Editing a minibinder against UPF0301 protein H6739_13985

A tryptophan on one strand of the bacterial UPF0301 protein H6739_13985 marks a site where aromatic side chains lie among acidic loops. A 66-residue minibinder meets this surface chiefly with the second of its four helices.

Target sequence: MDPGILIASPQMRDPNFEGTIVLLCHHDADGALGLVVNRETSITLADVLEQLSMDATDTDTAHPVLWGGPVEQGAGLLIFDGSVDEATGWNLPHDIAVSASREQLQQILSDGMRHVLCLGYAGWGPGQLDQEIETGSWLYTEIDRDLIFEEPVDSRYDRALASLGLTSSLVWMTPINE

Starting binder: SLSPEERIERAVRRLLEKAREKGPARAATYLLIWLGSPEGLSLFPSPEERRAFRDEMRERIREAAR

Predicted structure:
């Protein structure tokens, strides 16, 4: 499956993923990795920058960074416009990149470029994501740059549904299989 | 205290244990995150060196995870 946006269906009952959308960064026979992009932490970008002794140019640092998922919650993963060295990140469709590199974070902040910082990630084992899609736990849509970088966090879920011609009321009318 | 070689060996040991316990994708992601950390950037300062190490470790991760 190509990189894209996963949308948790209403039947998703895992507290980690209920009501989430996930930027799918990688998916192959060994498993998958994604970043939740609509759930905030209590940690601000300013807190992260202070811990890393970094400065930022023309960036609001008072906002919360995002919770990217339950795995490695101390690890920062940066979403931005452009490309990245594949040893420390992923190049996604629509000129979006994801990086774990501390050097990339410093460069993006120094250049004042728009970005999204996530702490932690969502992981799937071999065949797991394929099975969850087949059982209807996730909807899939293409990457939308404005959804990731411009849409307010609380409205990203509905915007992702709208890209499929759906609303949350139509999704809620689907039978619940618990 | 530890030499660069000893730090790399320790990191490889942890990586292969992650592969055995959590599977190949989790270990590959751990490697990517570690290579982007201050320690990984210090030990493999060029992108070419990081990519070469990643490629070497990919096969070892898959073997350990089987």
């Amino acid at each position: 499956m190509d990189p894209g946006i996963l949308i948790a269906s209403p039947q998703m009952r895992d507290p980690n993923f209920e009501g989430t959308i996930v930027l799918l960064c990688h998916h192959d026979a060994d498993g998958a990795l994604g970043l939740v992009v609509n759930r905030e932490t209590s940690i601000t970008l300013a807190d992260v920058l202070e811990q890393l002794s970094m400065d930022a140019t023309d960036t609001d640092t008072a906002h919360p960074v995002l919770w990217g998922g339950p795995v490695e919650q101390g690890a920062g993963l940066l979403i931005f416009d452009g490309s990245v060295d594949e040893a420390t990140g992923w190049n996604l469709p629509h000129d979006i990149a994801v990086s774990a590199s501390r050097e990339q974070l410093q460069q993006i902040l120094s250049d004042g470029m728009r970005h999204v910082l996530c702490l932690g990630y969502a992981g799937w084992g071999p065949g797991q994501l394929d099975q969850e899609i087949e059982t209807g736990s996730w909807l899939y849509t293409e990457i939308d740059r404005d959804l990731i970088f411009e849409e307010p966090v609380d409205s990203r879920y509905d915007r992702a549904l709208a890209s499929l011609g759906l609303t949350s009321s139509l999704v809620w009318m689907t039978p619940i299989n618990e | 205290s530890l030499s660069p070689e000893e730090r790399i060996e320790r990191a490889v040991r942890r990586l292969l244990e992650k592969a055995r316990e959590k599977g190949p994708a989790r270990a590959a992601t751990y490697l990517l995150i570690w290579l982007g950390s201050p320690e990984g950037l210090s030990l493999f300062p060029s992108p070419e060196e990081r990519r070469a190490f990643r490629d070497e470790m990919r096969e070892r991760i898959r073997e350990a995870a089987r």

Every structure and outcome here comes from computation, not measurement. Each variant is compared with the baseline, the best design so far, and its edits are discarded unless said to be kept. Edits are always in the binder, and target residues are identified as such.

Variant 1 combines R26A, T29F and P47E. On helix 2, R26 lies against target V71 and Y121, and T29 against target L33 and Y121; P47, on helix 4, grazes target D85. Incorporating these edits is predicted to reduce affinity sharply. No reliable pose emerges, perhaps because packing around target Y121 is disrupted.

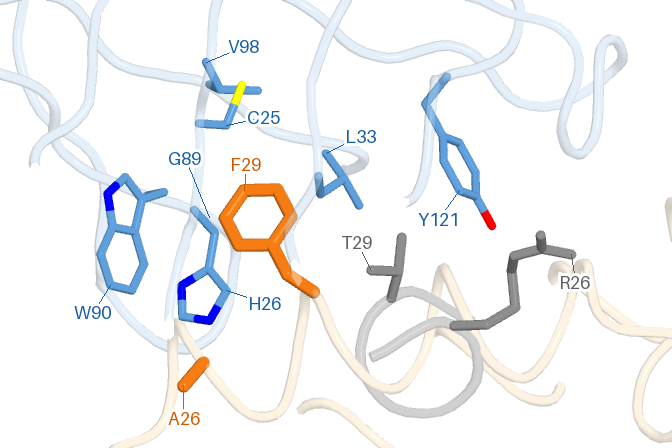
T29F and R26A, with old side chains gray, new ones orange, and target residues, including L33, W90 and Y121, blue. In every panel, a dashed line is a polar contact in that particular model; the text counts only contacts that most of the models share.

Variant 2 makes L32I, L41Y and R62A. L32 covers target A87 through W90, L41 on helix 3 meets target E103, and R62 on helix 4 forms a salt bridge with target D30. Swap these in and the design ends up a far weaker predicted binder. It finds no convincing placement, possibly owing in part to the lost charge pair.

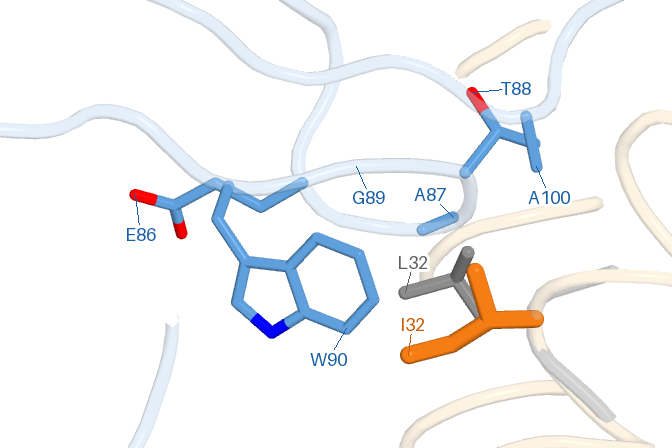
L32I, overlaid on the earlier pose, near target A87 and W90.

Variant 3 pairs T29K with G36A. T29 touches target L33 and Y121, while G36 shares a backbone hydrogen bond with target R102. Following these edits, the binder is expected to bind more weakly. It adopts another pose, with K29 hydrogen-bonding to the backbone of target E86 and G89, and A36 against target V71 and Y121. Lysine may be too long and charged for threonine's former niche.

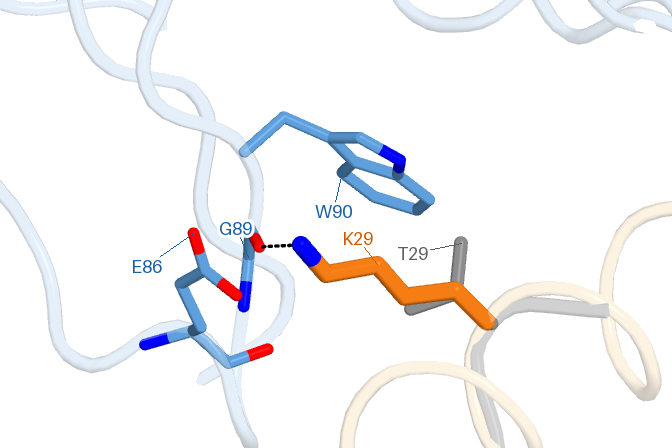
T29K near target E86, G89 and W90, with the old binder overlaid on the new pose.

Variant 4 makes A25Y and L32A on helix 2, where A25 rests on target G31 and L32 on target A87 through W90. The prediction is greatly weakened binding. No dependable pose forms; tyrosine may crowd one patch while alanine underfills the other.

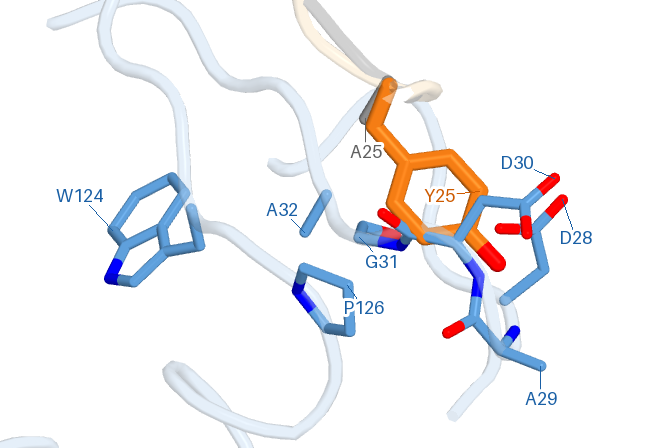
A25Y, overlaid on the earlier pose, near target G31 and W124.

Variant 5 carries A25D and P47L, replacing residues that touch target G31 and skim target D85, respectively. If these are engineered in, the target is expected to find the binder a much looser partner. The pose is uncertain, and the aspartate may be repelled by target D30.

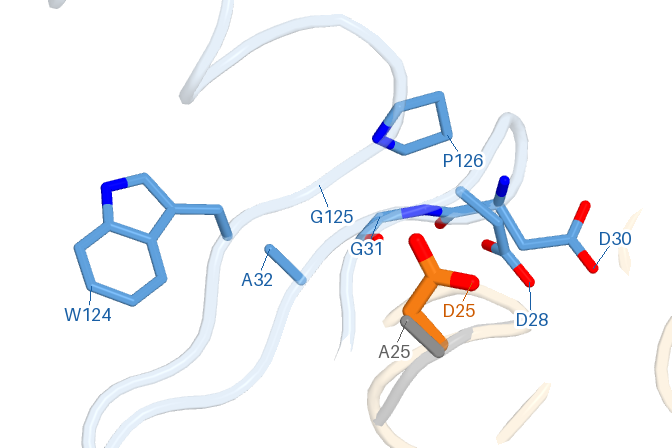
A25D, overlaid on the earlier pose, near target D28, D30 and G31.

Variant 6 combines A25M, A28L and P47A. A25 touches target G31, A28 has no steady contact, and P47 grazes target D85. Incorporating them is predicted to boost affinity, and all three are kept. M25 spreads across target H26, D30, G31 and A32, L28 reaches target D30, and binder P24 picks up target P126. Flexible methionine plausibly molds to this surface, though its contribution is not isolated.

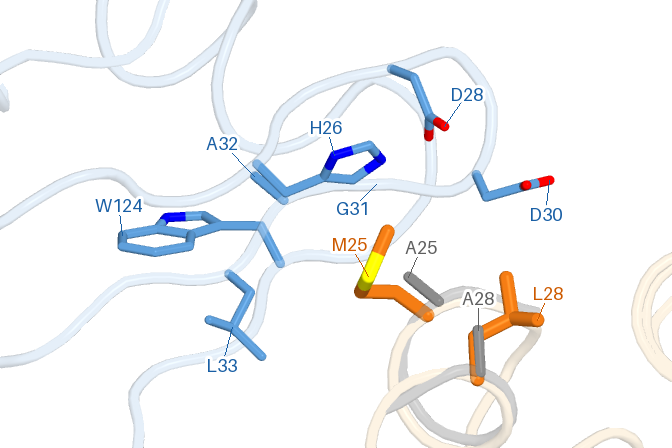
A25M and A28L near target H26, D30, G31 and A32.

Variant 7 makes T29E, L41N and R51F. T29 contacts target L33 and Y121, L41 meets target E103, and R51 on helix 4 pairs with target D85. Swap these in and modelled binding ends up far weaker. No trustworthy pose remains, perhaps because adding an acid and removing a salt bridge both suit this acidic site poorly.

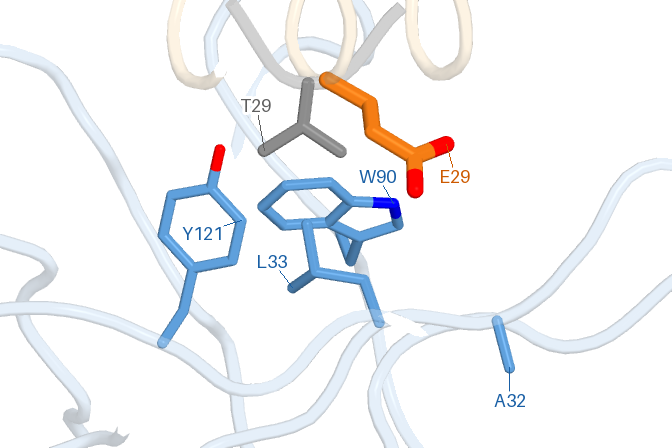
T29E near target L33, W90 and Y121.

Variant 8 carries V12R on helix 1, T29A, and L43A on helix 3. Only T29 has steady contacts, with target L33 and Y121. Following these edits, the binder is predicted to bind more weakly. A29 retains only target Y121, binder I33 loses that tyrosine, and L28 leaves target D30. Replacing two nonpolar residues outside the interface may also unsettle the binder's fold.

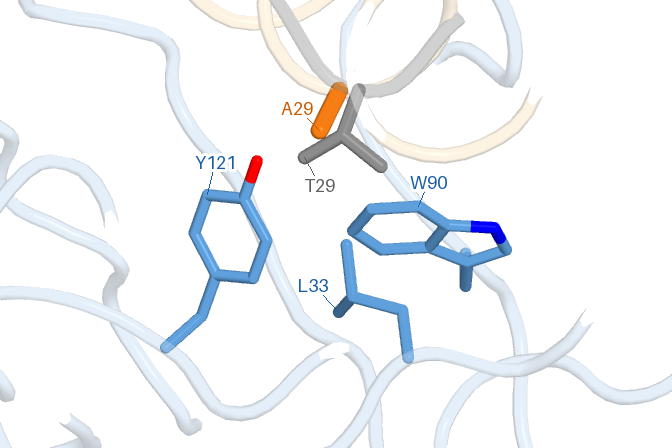
T29A near target L33, W90 and Y121.

Variant 9 pairs P24A with L41R. P24, on helix 2, touches target D30 and P126, and L41 touches target E103. The computed call is weakened binding. R41 gains a salt bridge to target E103, but A24 loses target P126 and L28 loses target D30. The new charge pair may not repay the lost packing.

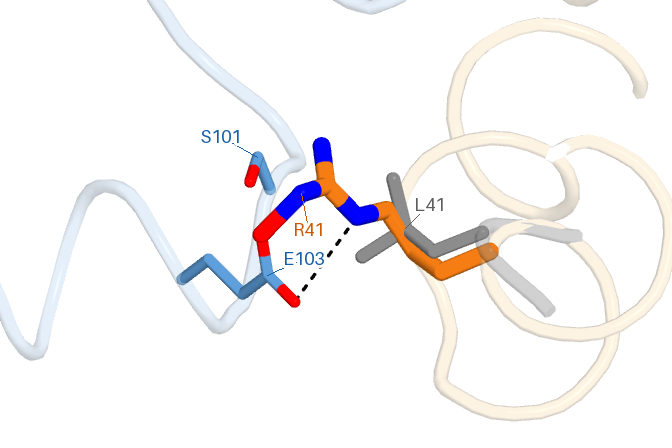
L41R near target S101 and E103.

Variant 10 combines E17R, P24A and T29A. E17, on helix 1, has no steady contact; P24 touches target D30 and P126, and T29 target L33 and Y121. With these engineered in, the target is expected to find a tighter partner, so all three are kept. Binder R62 gains a salt bridge to target D28, although both alanines, L28 and L32 lose some packing. The contacts do not fully explain the gain. Both alanine edits appeared in losing variants, a reminder that a group's outcome cannot be assigned to each member.

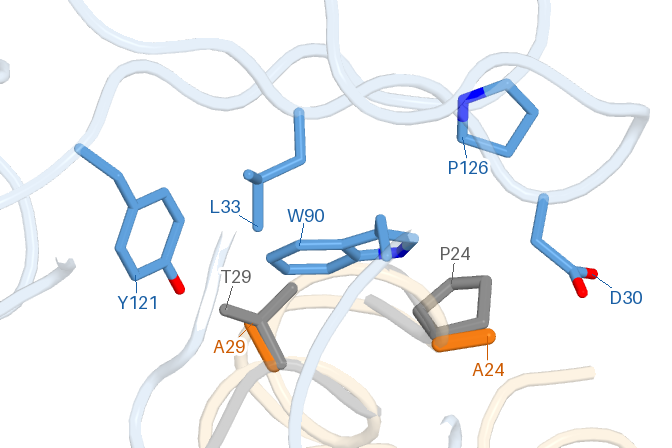
T29A and P24A near target D30, L33, Y121 and P126.

Variant 11 makes V12R and R51K. V12 lacks steady contacts, while R51 forms a salt bridge with target D85. Incorporating the pair is predicted to reduce affinity. K51 loses the bridge and only brushes target A87. Lysine may lack arginine's reach, but V12R, also present in variant 8, could share the blame.

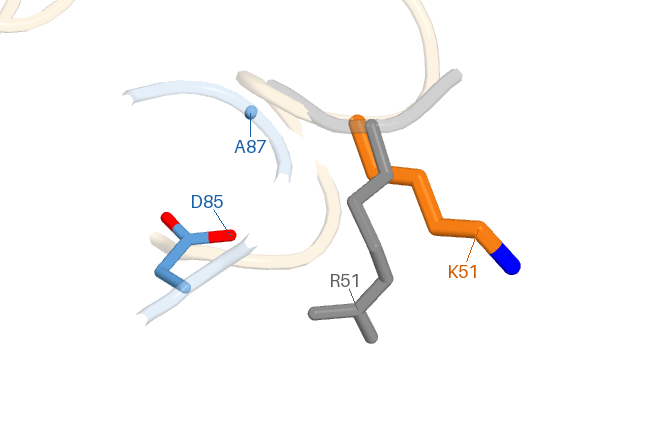
R51K near target D85 and A87.

Variant 12 carries A29S, A47L and R54K. A29 rests on target Y121, A47 skims target D85, and R54 hydrogen-bonds to the backbone of target E86 while touching target A87. Swap these in and the design ends up a much weaker predicted binder. Its placement is unresolved; serine's polarity or the loss of arginine's hydrogen-bonding geometry could contribute.

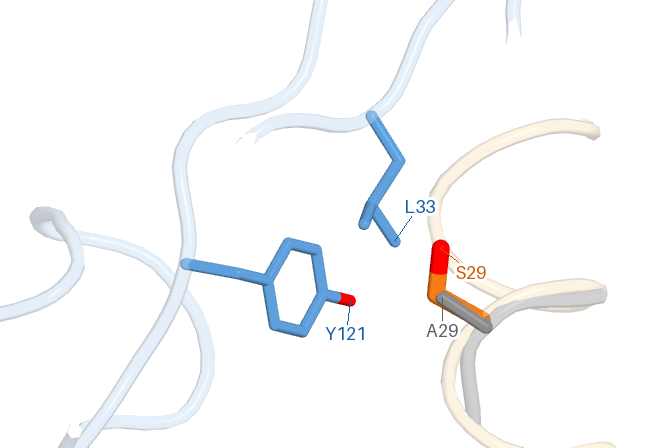
A29S near target L33 and Y121.

Variant 13 puts L28Y and L35F on helix 2. L28 now only grazes target D30, and L35 lightly meets target A87 and T88. Following these edits, the binder is expected to bind far more weakly. The pose changes, setting Y28 against target W90 and A100 and F35 near target Y121. The rings may not fit the previous arrangement.

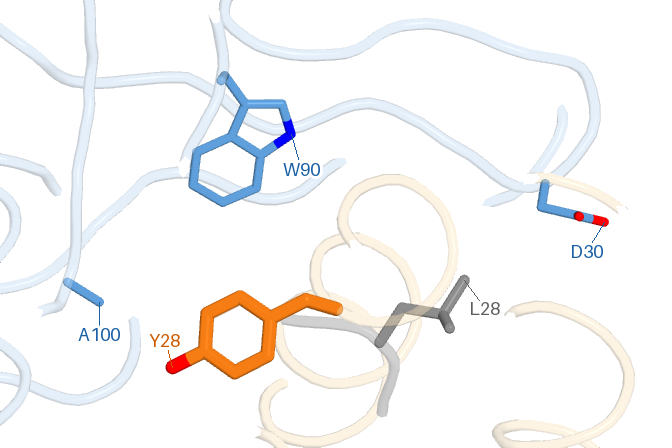
L28Y with target D30, W90 and A100.

Variant 14 combines M25W, L41N and R51W. M25 covers target H26 and D30 through A32, L41 meets target E103, and R51 pairs with target D85. The computed verdict is binding far below the baseline. No credible pose appears, plausibly because rigid tryptophan can copy neither methionine's fit nor arginine's charge.

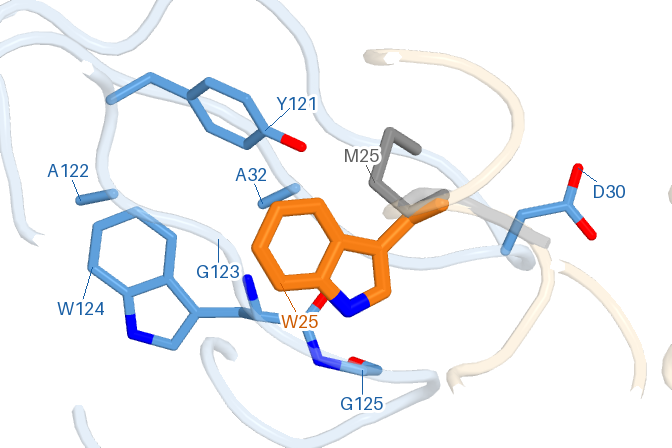
M25W, overlaid on the earlier pose, near target D30, A32 and W124.

Variant 15 makes M25E, A29K and G36A. M25 lies over the patch around target G31, A29 touches target Y121, and G36 bonds to the backbone of target R102. If these are engineered in, the target is predicted to find a far looser partner. The model settles on no clear pose, and burying new charges is a possible cause.

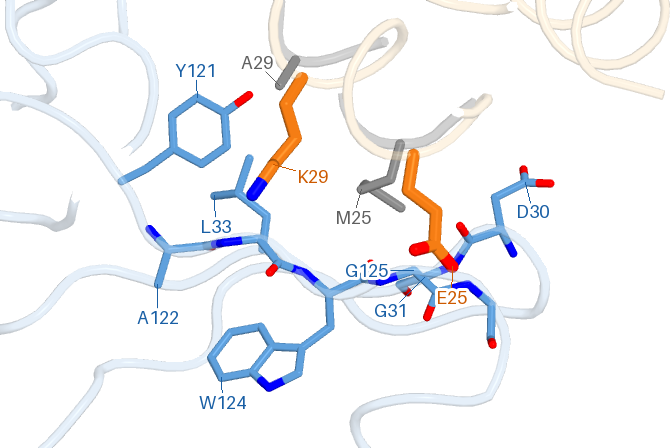
M25E and A29K, overlaid on the earlier pose, near target D30, L33 and Y121.

Variant 16 carries K18S, Y30K and G36H. K18, on helix 1, forms a salt bridge with target E72, which binder Y30 brushes; G36 bonds to target R102. Incorporating these is expected to reduce affinity greatly. No reliable pose results. Serine cannot keep the bridge, and histidine may obstruct the close backbone approach that glycine allows.

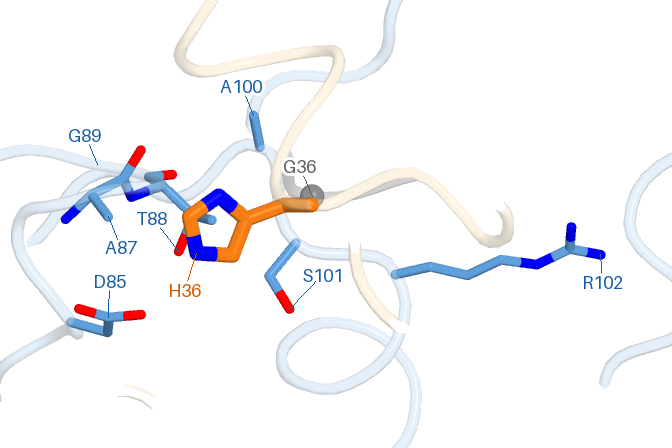
G36H, overlaid on the earlier pose, near target A100, S101 and R102.

Variant 17 pairs R7I with L32V. R7, on helix 1, has no steady contact, and L32 lies against target T88, G89 and W90. Swap these in and the design ends up a stronger predicted binder, so both are kept. V32 contacts target A87, T88 and W90. Compact valine may seat more neatly, although R7I could help indirectly.

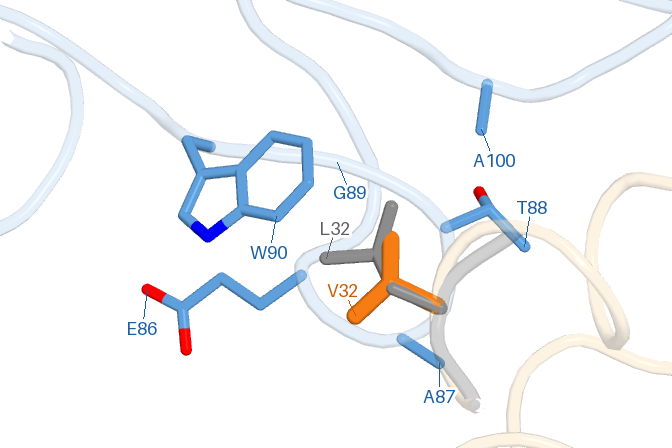
L32V near target A87, T88 and W90.

Variant 18 combines M25H, R26A and V32L. M25 covers the patch around target G31, R26 touches target V71, and V32 meets target A87, T88 and W90. Following these edits, the binder is predicted to bind far more weakly. The pose is undetermined. Earlier baselines accommodated L32, so suspicion falls mainly on the packing changes at 25 and 26.

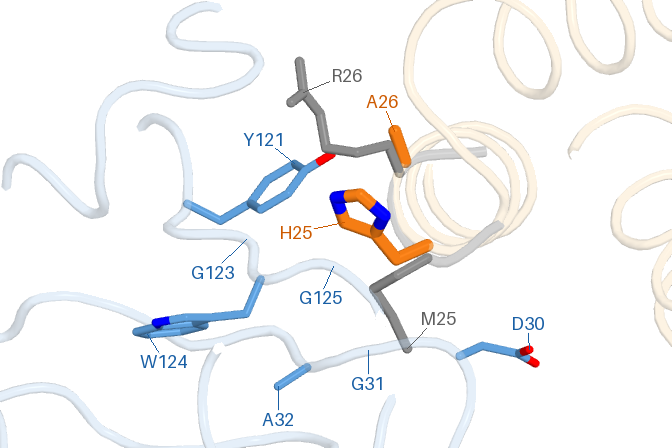
M25H and R26A, overlaid on the earlier pose, near target D30, G31 and Y121.

The best design is variant 17, which carries R7I, E17R, P24A, A25M, A28L, T29A, L32V and P47A. It has a confidently modelled interface and is predicted to bind far better than the start.

Final binder: SLSPEEIIERAVRRLLRKAREKGAMRALAYLVIWLGSPEGLSLFPSAEERRAFRDEMRERIREAAR

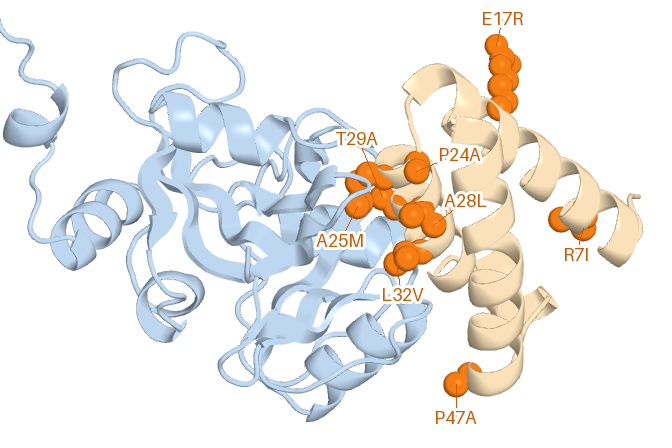
The final complex, with the target pale blue, the binder pale orange, and side chains that differ from the start as orange spheres.

The predictions favor a closely fitting helix 2: methionine at 25 over target H26 and D30 through A32, arginine at 26 against target V71, a small residue such as alanine at 29 and isoleucine at 33 against target Y121, valine at 32 beside target W90, and glycine at 36 for the backbone bond to target R102. Helix 3 adds L41 against target E103. Around this core they favor positive side chains, with K18 meeting target E72, R50 and R51 target D85, R54 target E86, and R62 target D30.

They disfavor rings or acids at 25, bulky or charged residues at 29, aromatics at 28 and 35 together, arginine at 12, and replacing G36, L41 or the interface arginines. Because every variant carries several edits, these preferences remain inferences from combinations.